# Reshaping a nanobody against a LexA family protein

Our target was a LexA family protein from Rothia endophytica: MFRVTGSSMIDAGIADGDEIIVDRSITPKEGSVVVAAIDGEFTIKRFSIDRNGQGWLLPENNAYPPIPIPKESEFTIFGVVTRCLHRV

We started from this nanobody: QVQLVESGGGLVQAGGSLRLSCAASGRTSSILLMGWFRQAPGKEREFVAAILWSGGSTYYADSVKGRFTISRDNAKNTVYLQMNSLKPEDTAVYYCAAWTVYPGSSGDWILKWYWGQGTQVTVSS

Co-folded model of the target and the binder:
């Protein structure tokens, strides 16, 4: 389980301070919301493939840049987000 | 590991057709997407076409839409690129590529691209 920090996924309904359920048995695919390590930090993004076959990790907040998935090196995804829990 | 073997390149006159094939072997269950890139002399490698392994969605570069068709044979783990109405500017080395997703030893999912050796396509005027 992860506690969310930041607002990069706010337009997908995942807010700062939320908890997320990550299922590591689910194979990531286009449209999956995933947890990945970027610059040593876990981040939550949407896994997407554009019209040119390029893979992306997309924020759900236009204040954040998309992150291209490299073609020349391995890239790792921790797992697929299945649920978001709001703290009450 | 995934190995990719291309075939079908050659010399063809403008307006002609070629069909490229790419057979995948090894950890083929890990394939997310297969496709084709090309590189002409003095240019960067550019995307041509791809097909998702699940669902079969296809993607094309604007420069080849309507002329090229990507397809796959599920039983043979093979993709094909049917290239019609070929132009001299289609001359390049064509590379088969596979984007894979597989579980790593730590339980993470590893995304990695594998590339074929390339096959030369030359379109003469």
């Amino acid at each position: 389980m992860f506690r969310v920090t930041g607002s990069s996924m706010i337009d997908a309904g995942i807010a700062d301070g939320d908890e997320i359920i990550v299922d590591r048995s689910i194979t990531p695919k286009e449209g999956s919301v995933v947890v990945a390590a970027i610059d040593g930090e876990f981040t939550i993004k949407r896994f997407s493939i554009d019209r040119n076959g390029q893979g992306w990790l997309l924020p759900e907040n236009n204040a954040y840049p998309p992150i291209p998935i490299p073609k020349e090196s391995e890239f790792t995804i921790f797992g697929v987000v299945t649920r978001c829990l709001h703290r009450v | 590991q995934v190995q990719l073997v291309e075939s079908g390149g050659g010399l063809v006159q403008a307006g002609g057709s070629l069909r490229l094939s790419c057979a995948a072997s090894g950890r083929t269950s890990s394939i997310l997407l297969m496709g084709w890139f090309r590189q002409a002399p003095g240019k960067e490698r550019e995307f041509v076409a791809a097909i998702l392994w699940s669902g079969g969605s296809t993607y094309y570069a604007d420069s080849v839409k309507g002329r090229f068709t990507i397809s796959r044979d599920n039983a043979k783990n093979t993709v094909y690129l049917q290239m019609n109405s070929l132009k001299p500017e289609d001359t390049a080395v064509y590379y088969c590529a596979a984007w894979t997703v597989y579980p790593g030893s730590s339980g993470d999912w590893i995304l990695k691209w594998y590339w074929g050796q390339g096959t030369q396509v030359t379109v003469s005027s």

Every structure here was computed, and every verdict on binding is a prediction from a modelled interface, not a measurement.

## W99R, K112R and W113Y

With W99R, K112R and W113Y, all in CDR3, the nanobody was far less likely to bind, by the model. Its Trp99 had rested against the target's Phe47, Ile49, Gly55 and Ile69, while Lys112 paired with target Glu74 and Trp113 lay against target Lys71. The variant could not be placed reliably. We might suspect the charge introduced into a greasy patch, but the replacements cannot be separated.

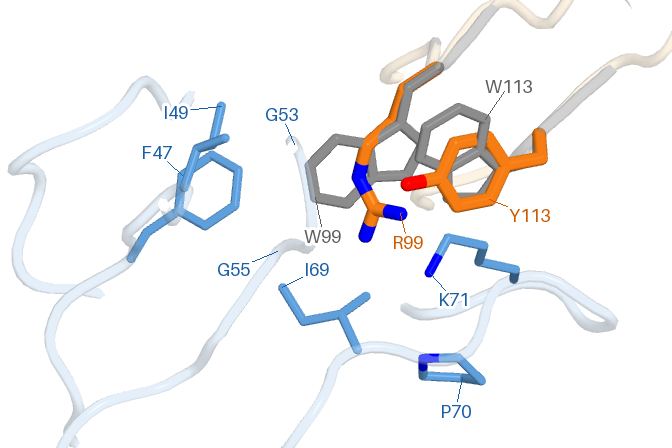
W99R and W113Y are laid onto the earlier pose near target Phe47, Ile49 and Lys71, with old side chains gray, new ones orange and target residues blue. Only one of the repeated predictions is pictured each time, with dashes for its possible hydrogen bonds; only those that persist from model to model count as bonds in the text.

## L52R and W99R

Combining L52R with W99R was predicted to be very harmful. Leu52, in CDR2, had only grazed the target's Glu30 and Ile49, so it had little to lose. No dependable structure emerged, and the loss of Trp99's broad ring was again the likelier cause.

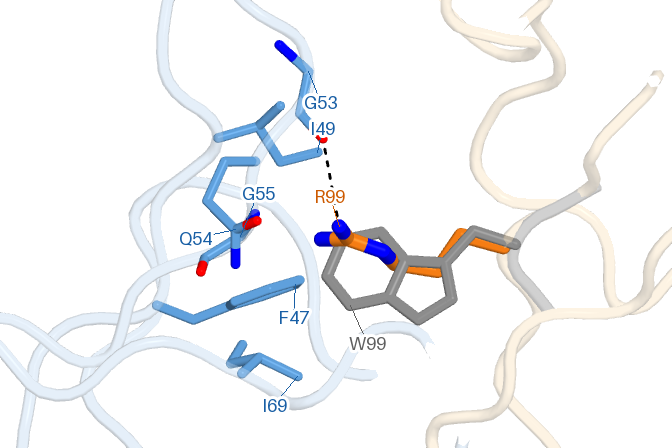
W99R is shown among target Phe47, Ile49, Gly55 and Ile69.

## L33F and L111F

The modelled interface deteriorated sharply with L33F and L111F, leaving the binding geometry uncertain. Leu33, in CDR1, had touched target Ile49. Leu111, in CDR3, had nestled against target Phe47, Phe75 and Ile77, its backbone hydrogen-bonded to that of Phe75. Both replacements stayed hydrophobic, so size or shape at either site may have been the trouble.

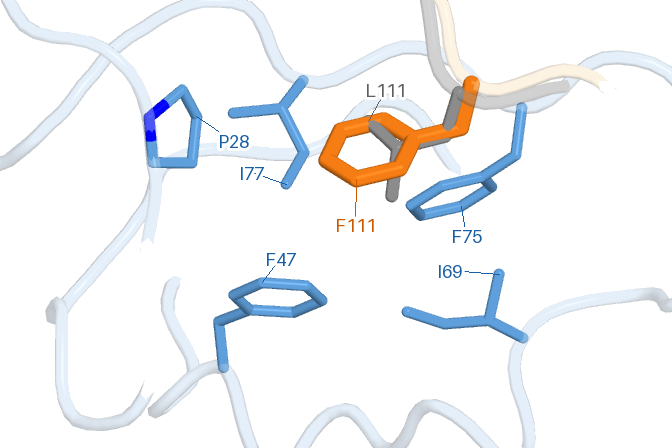
L111F appears beside target Phe47, Phe75 and Ile77.

## W99R, D108N and W113Y

The variant carrying W99R, D108N and W113Y was predicted to bind far more weakly. Besides replacing the tryptophans, it neutralized CDR3's Asp108, which had formed a salt bridge with target Arg24. We had no trustworthy new contacts to read, though W99R was a recurring suspect.

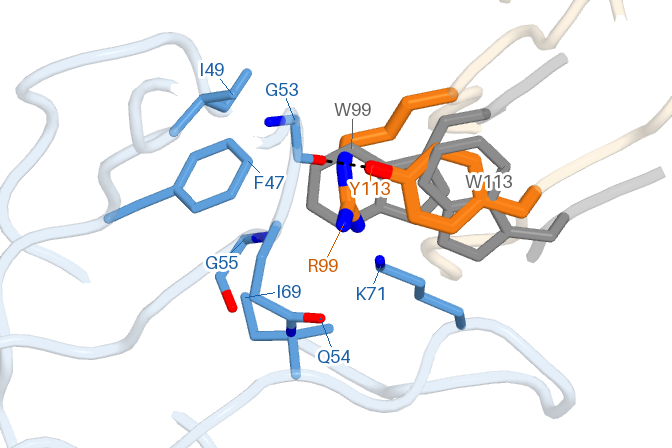
W99R and W113Y are drawn with target Phe47, Ile49 and Lys71.

## Y59F and K112H

Y59F and K112H made binding much less likely, by the model, which found no convincing arrangement. Tyr59, in CDR2, had hydrogen-bonded to target Glu30 and leaned on Ile49 and Arg51. Phenylalanine lacks the hydroxyl for that bond, and a mostly neutral histidine is a poor substitute for lysine opposite target Glu74. Either change could have mattered.

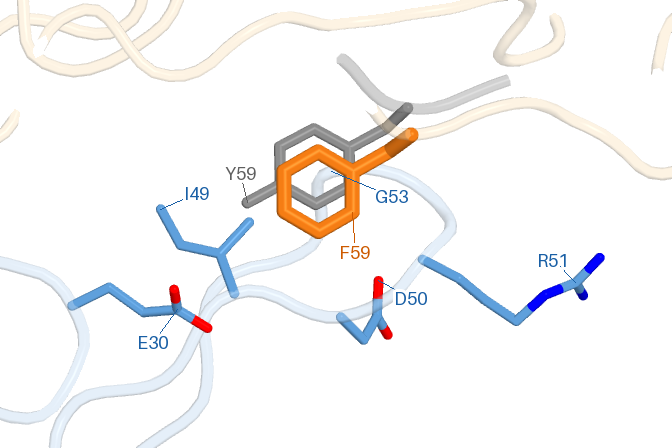
Y59F is shown near target Glu30, Ile49 and Arg51.

## G107R and K112R

Next came G107R with K112R, and predicted binding weakened greatly. Gly107, in CDR3, had hydrogen-bonded through its backbone to target Arg24. The new contacts were unresolved, but K112R preserved the charge facing target Glu74. Perhaps the loop needed glycine's flexibility, or the arginine at 107 was repelled by the target's own.

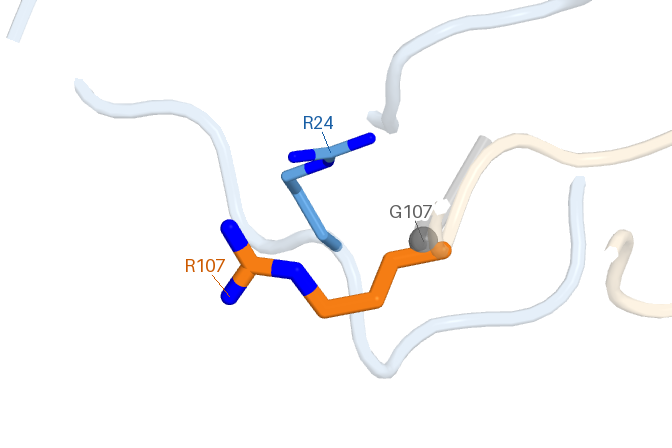
G107R appears with target Arg24.

## G107F and W113D

G107F and W113D were predicted to be strongly harmful, with no settled complex. The glycine beside target Arg24 again became bulky, and the binder lost the ring that lay against target Lys71. You might expect aspartate to suit a lysine, but it offers little surface for the lysine's hydrocarbon stem.

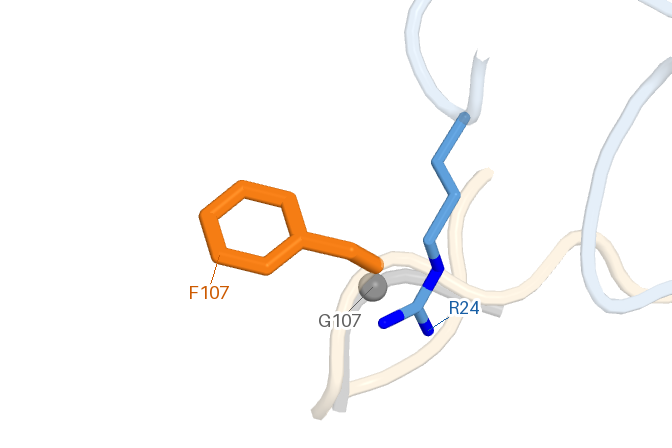
G107F is drawn next to target Arg24.

## Y59D and W113Q

Under Y59D and W113Q, the modelled interface deteriorated severely and lost any clear orientation. The binder gave up aromatic contacts with target Ile49, Arg51 and Lys71, and an aspartate at 59 may also have repelled target Glu30. The starting sequence remained the best design so far.

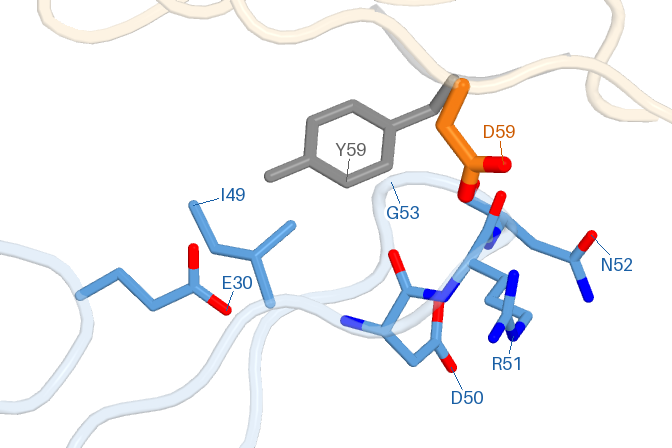
Y59D is overlaid on the earlier pose beside target Glu30, Ile49 and Arg51.

## L52R, S54E and P103R

With L52R, S54E and P103R, the nanobody was predicted to bind more tightly. Where leucine had hardly reached the target, Arg52 formed a salt bridge with its Glu30. In CDR3, Arg103 hydrogen-bonded to the backbone of target Arg24, where proline had made no lasting contact. Position 54, in CDR2, had no stable partner before or after.

Elsewhere, the binder's Leu33 shifted from target Ile49 to Gly53, and its Tyr59 and Ser106 lost their hydrogen bonds. The arginines' contacts plausibly outweighed those losses, although neither was tested alone. All three replacements were carried forward in the best design so far.

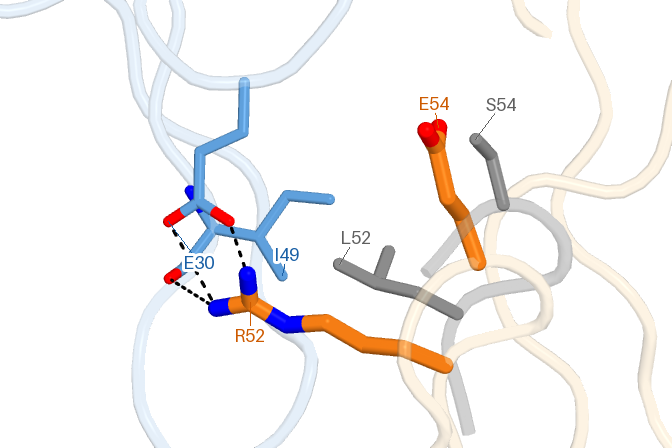
L52R and S54E are shown with target Glu30 and Ile49.

## D108N and W113Y

On that new background, D108N and W113Y were predicted to weaken binding. Asn108 still touched target Thr76, but the salt bridge to Arg24 became a hydrogen bond. Tyr113 stayed against target Lys71 and added a hydrogen bond to the backbone of Gly53. The binder also gained contacts through Val101 and Gly107, so the contacts did not clearly explain the decline.

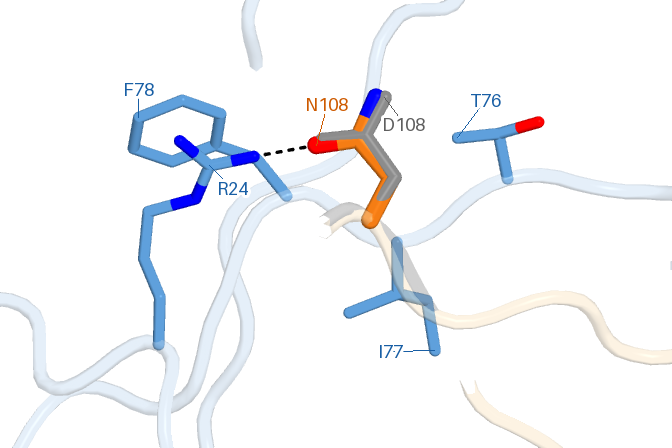
D108N appears near target Arg24 and Thr76.

## W99R, D108N and K112R

W99R, D108N and K112R left the nanobody much less likely to bind, by the model, and without a credible placement. Both salt-bridging residues in CDR3 changed, but so did Trp99. Arginine still looked like a poor match for the target's hydrophobic patch.

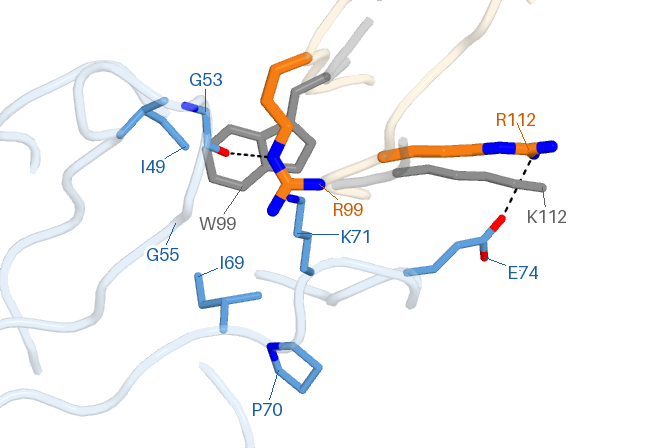
W99R and K112R are drawn with target Ile49, Ile69 and Glu74.

## R52Y, Y59W and L111Y

R52Y, Y59W and L111Y together were predicted to do substantial harm. They removed the charge paired with target Glu30, enlarged the ring against target Arg51, and brought a bulky, polar-tipped side chain toward target Phe47, Ile69, Phe75 and Ile77. Without a reliable structure, crowding at binder position 111 was only one possibility.

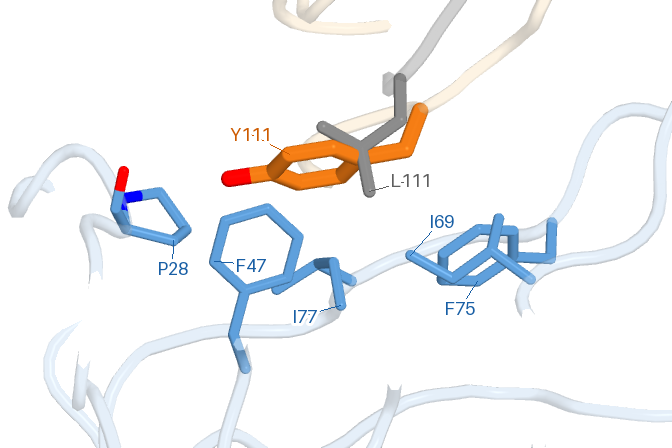
L111Y is shown among target Phe47, Ile69, Phe75 and Ile77.

## T100V and K112R

T100V and K112R were predicted to be harmless, with no real gain. Neither threonine nor valine at CDR3 position 100 engaged the target consistently, and Arg112 kept lysine's packing and salt bridge with target Glu74. That suggested K112R had not driven the earlier declines. Neither replacement was kept.

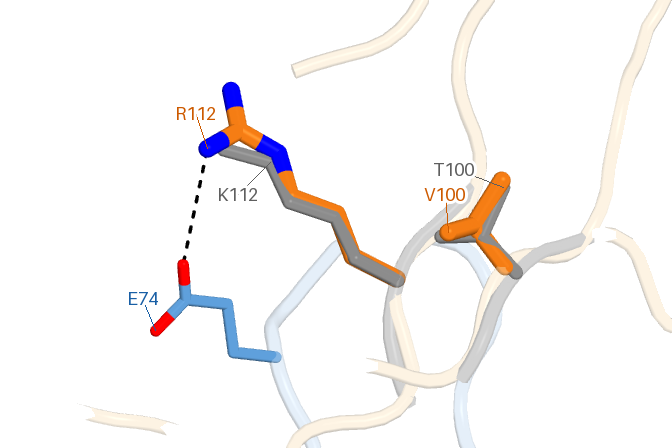
K112R and T100V appear with target Glu74.

## L32I and W99R

Predicted binding fell steeply with L32I and W99R, and the partners found no well-defined fit. Leu32, in CDR1, had touched target Phe47, and isoleucine changed its shape while keeping it greasy. W99R was the more drastic change, and every variant containing it had fared badly.

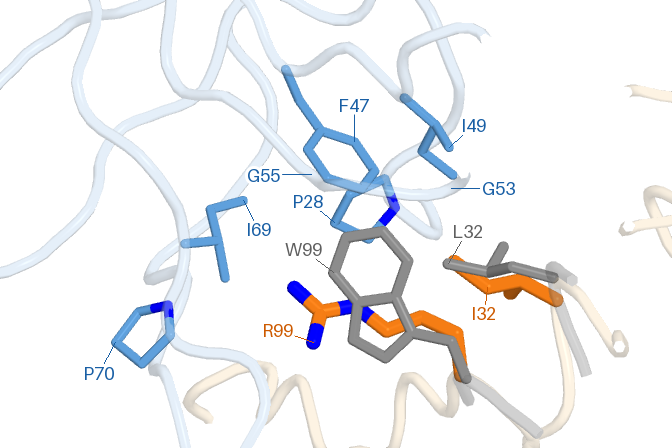
W99R and L32I are shown near target Phe47, Ile49 and Ile69.

## L33S, I110N and K112Y

After L33S, I110N and K112Y, the modelled interface deteriorated greatly, and no contacts could be trusted. Leu33 had touched target Gly53, while CDR3's Ile110 and Lys112 both lay against target Glu74. Losing hydrophobic surface and a complementary charge at once may have been too much.

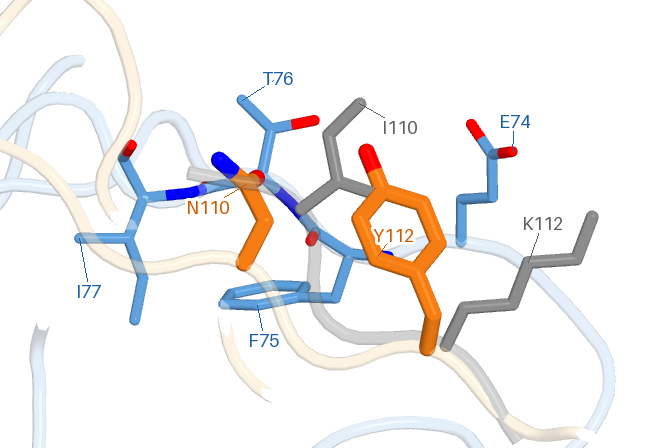
I110N and K112Y are superimposed on the earlier pose along target Glu74 to Ile77.

## R52S, S106E and W109F

R52S, S106E and W109F left the nanobody about as likely to bind, by the model. Ser52 lost the salt bridge to target Glu30, while Glu106, in CDR3, turned a glancing contact with target Arg24 into a backbone hydrogen bond. Phe109 gave up tryptophan's hydrogen bonds to the backbone of target Arg24 and Ile26, yet still covered Ile26, Thr27 and Pro28 and kept its backbone pairing with Ile77.

The binder's Asp108 also lost its salt bridge, while Tyr59 gained packing against target Ile49 and Asp50. Gains and losses apparently balanced, and the best design so far stood.

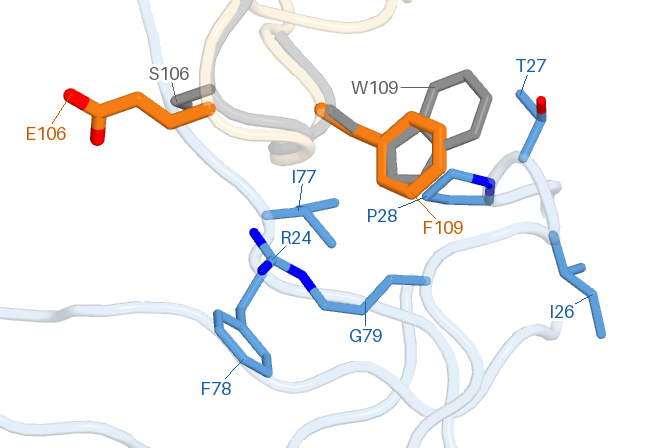
W109F and S106E are drawn with target Arg24, Ile26, Pro28 and Ile77.

## L33F, V101T and L111N

The variant with L33F, V101T and L111N was predicted to bind much more weakly, in no definite orientation. It enlarged the residue beside target Gly53 and added polarity against target Thr27. The most suggestive change was Asn111, since an amide is costly to bury among the target's phenylalanines and isoleucines.

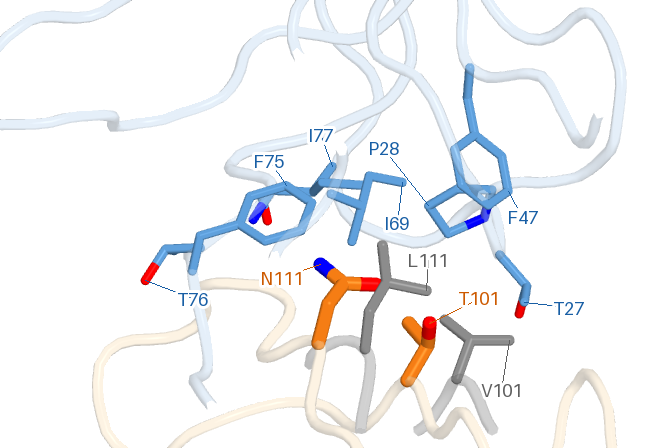
L111N and V101T appear near target Thr27, Phe47, Phe75 and Ile77.

## L32F, R103H and L111T

L32F, R103H and L111T were predicted to be highly harmful. Phe32 added bulk near target Phe47, His103 shortened the side chain that had reached target Arg24, and Thr111 was smaller and more polar than leucine. The structure was too uncertain to assign blame, but notice that every variant replacing Leu111 had done poorly.

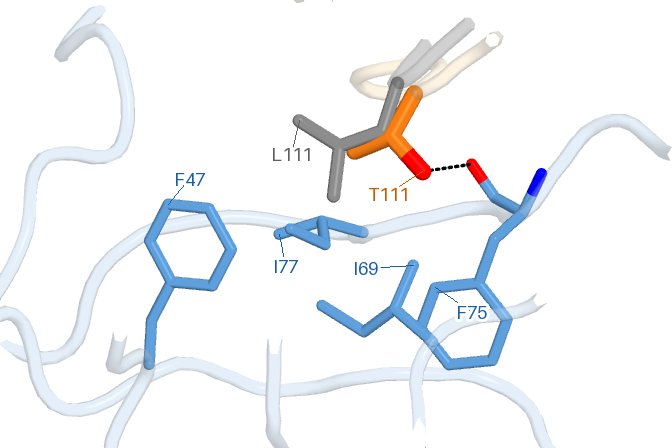
L111T is shown with target Phe47, Ile69, Phe75 and Ile77.

## L33W and D108K

With L33W and D108K, the modelled interface improved greatly, and both replacements were kept. Leu33 had touched target Gly53, whereas the broader Trp33 spanned both Gly53 and Ile49. Lys108 gave up aspartate's salt bridge to target Arg24 and lay against Thr76 and Phe78, presumably using its long hydrocarbon stem.

Elsewhere, binder Leu32 and Glu54 met target Lys29, the glutamate forming a salt bridge. Binder Phe37, Trp99 and Val101 lost contact with target Lys71, Phe47 and Thr27, respectively. The new packing and charge pair could explain the gain, but we cannot credit either replacement alone.

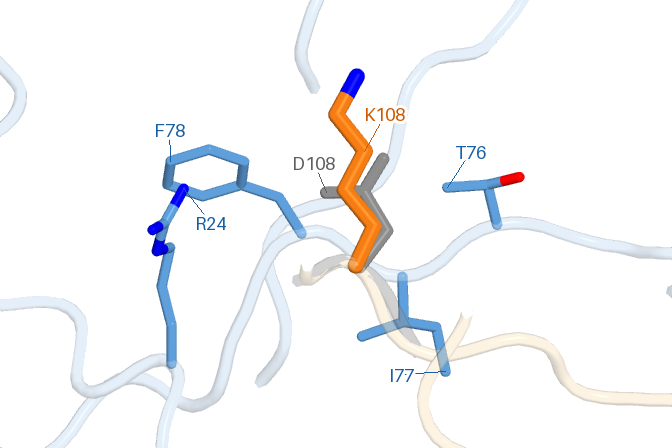
D108K is drawn beside target Arg24, Thr76 and Phe78.

## L33W, L52R, S54E, P103R and D108K together

The best design overall carried these five replacements and was predicted to bind far more tightly than the start: QVQLVESGGGLVQAGGSLRLSCAASGRTSSILWMGWFRQAPGKEREFVAAIRWEGGSTYYADSVKGRFTISRDNAKNTVYLQMNSLKPEDTAVYYCAAWTVYRGSSGKWILKWYWGQGTQVTVSS

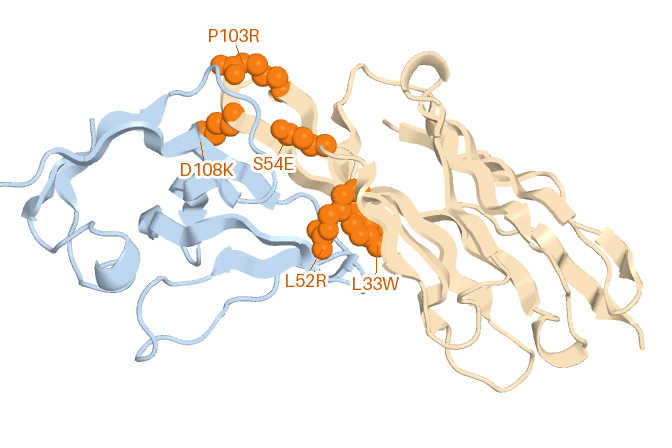
The whole final complex shows the target in pale blue and the binder in pale orange, with side chains changed from the start as orange spheres.

So what did this target want? The predictions favored a hydrophobic core supplied largely by CDR3: Trp99 against target Ile49 and Ile69, Leu111 against target Phe47, Ile69 and Phe75, and an aromatic residue at 109 over target Ile26 to Pro28. The backbones of binder positions 109 and 111 paired with the target's strand at Ile77 and Phe75. Around this core, they favored tryptophans at binder positions 33 and 113, against target Ile49 and Lys71.

At the rim, the preferred design matched charges, with Arg52 opposite target Glu30, Glu54 opposite target Lys29, and a positive residue at 112 near target Glu74. Its Arg103 reached the target's backbone, and its Lys108 supplied packing. Individual salt bridges appeared negotiable when other contacts were gained.

The predictions argued against arginine at binder position 99, aromatic or polar replacements for Leu111 and, more tentatively, bulk at Gly107 or changes to Tyr59 and Trp113. Each of those came with other replacements, so treat them as patterns to test.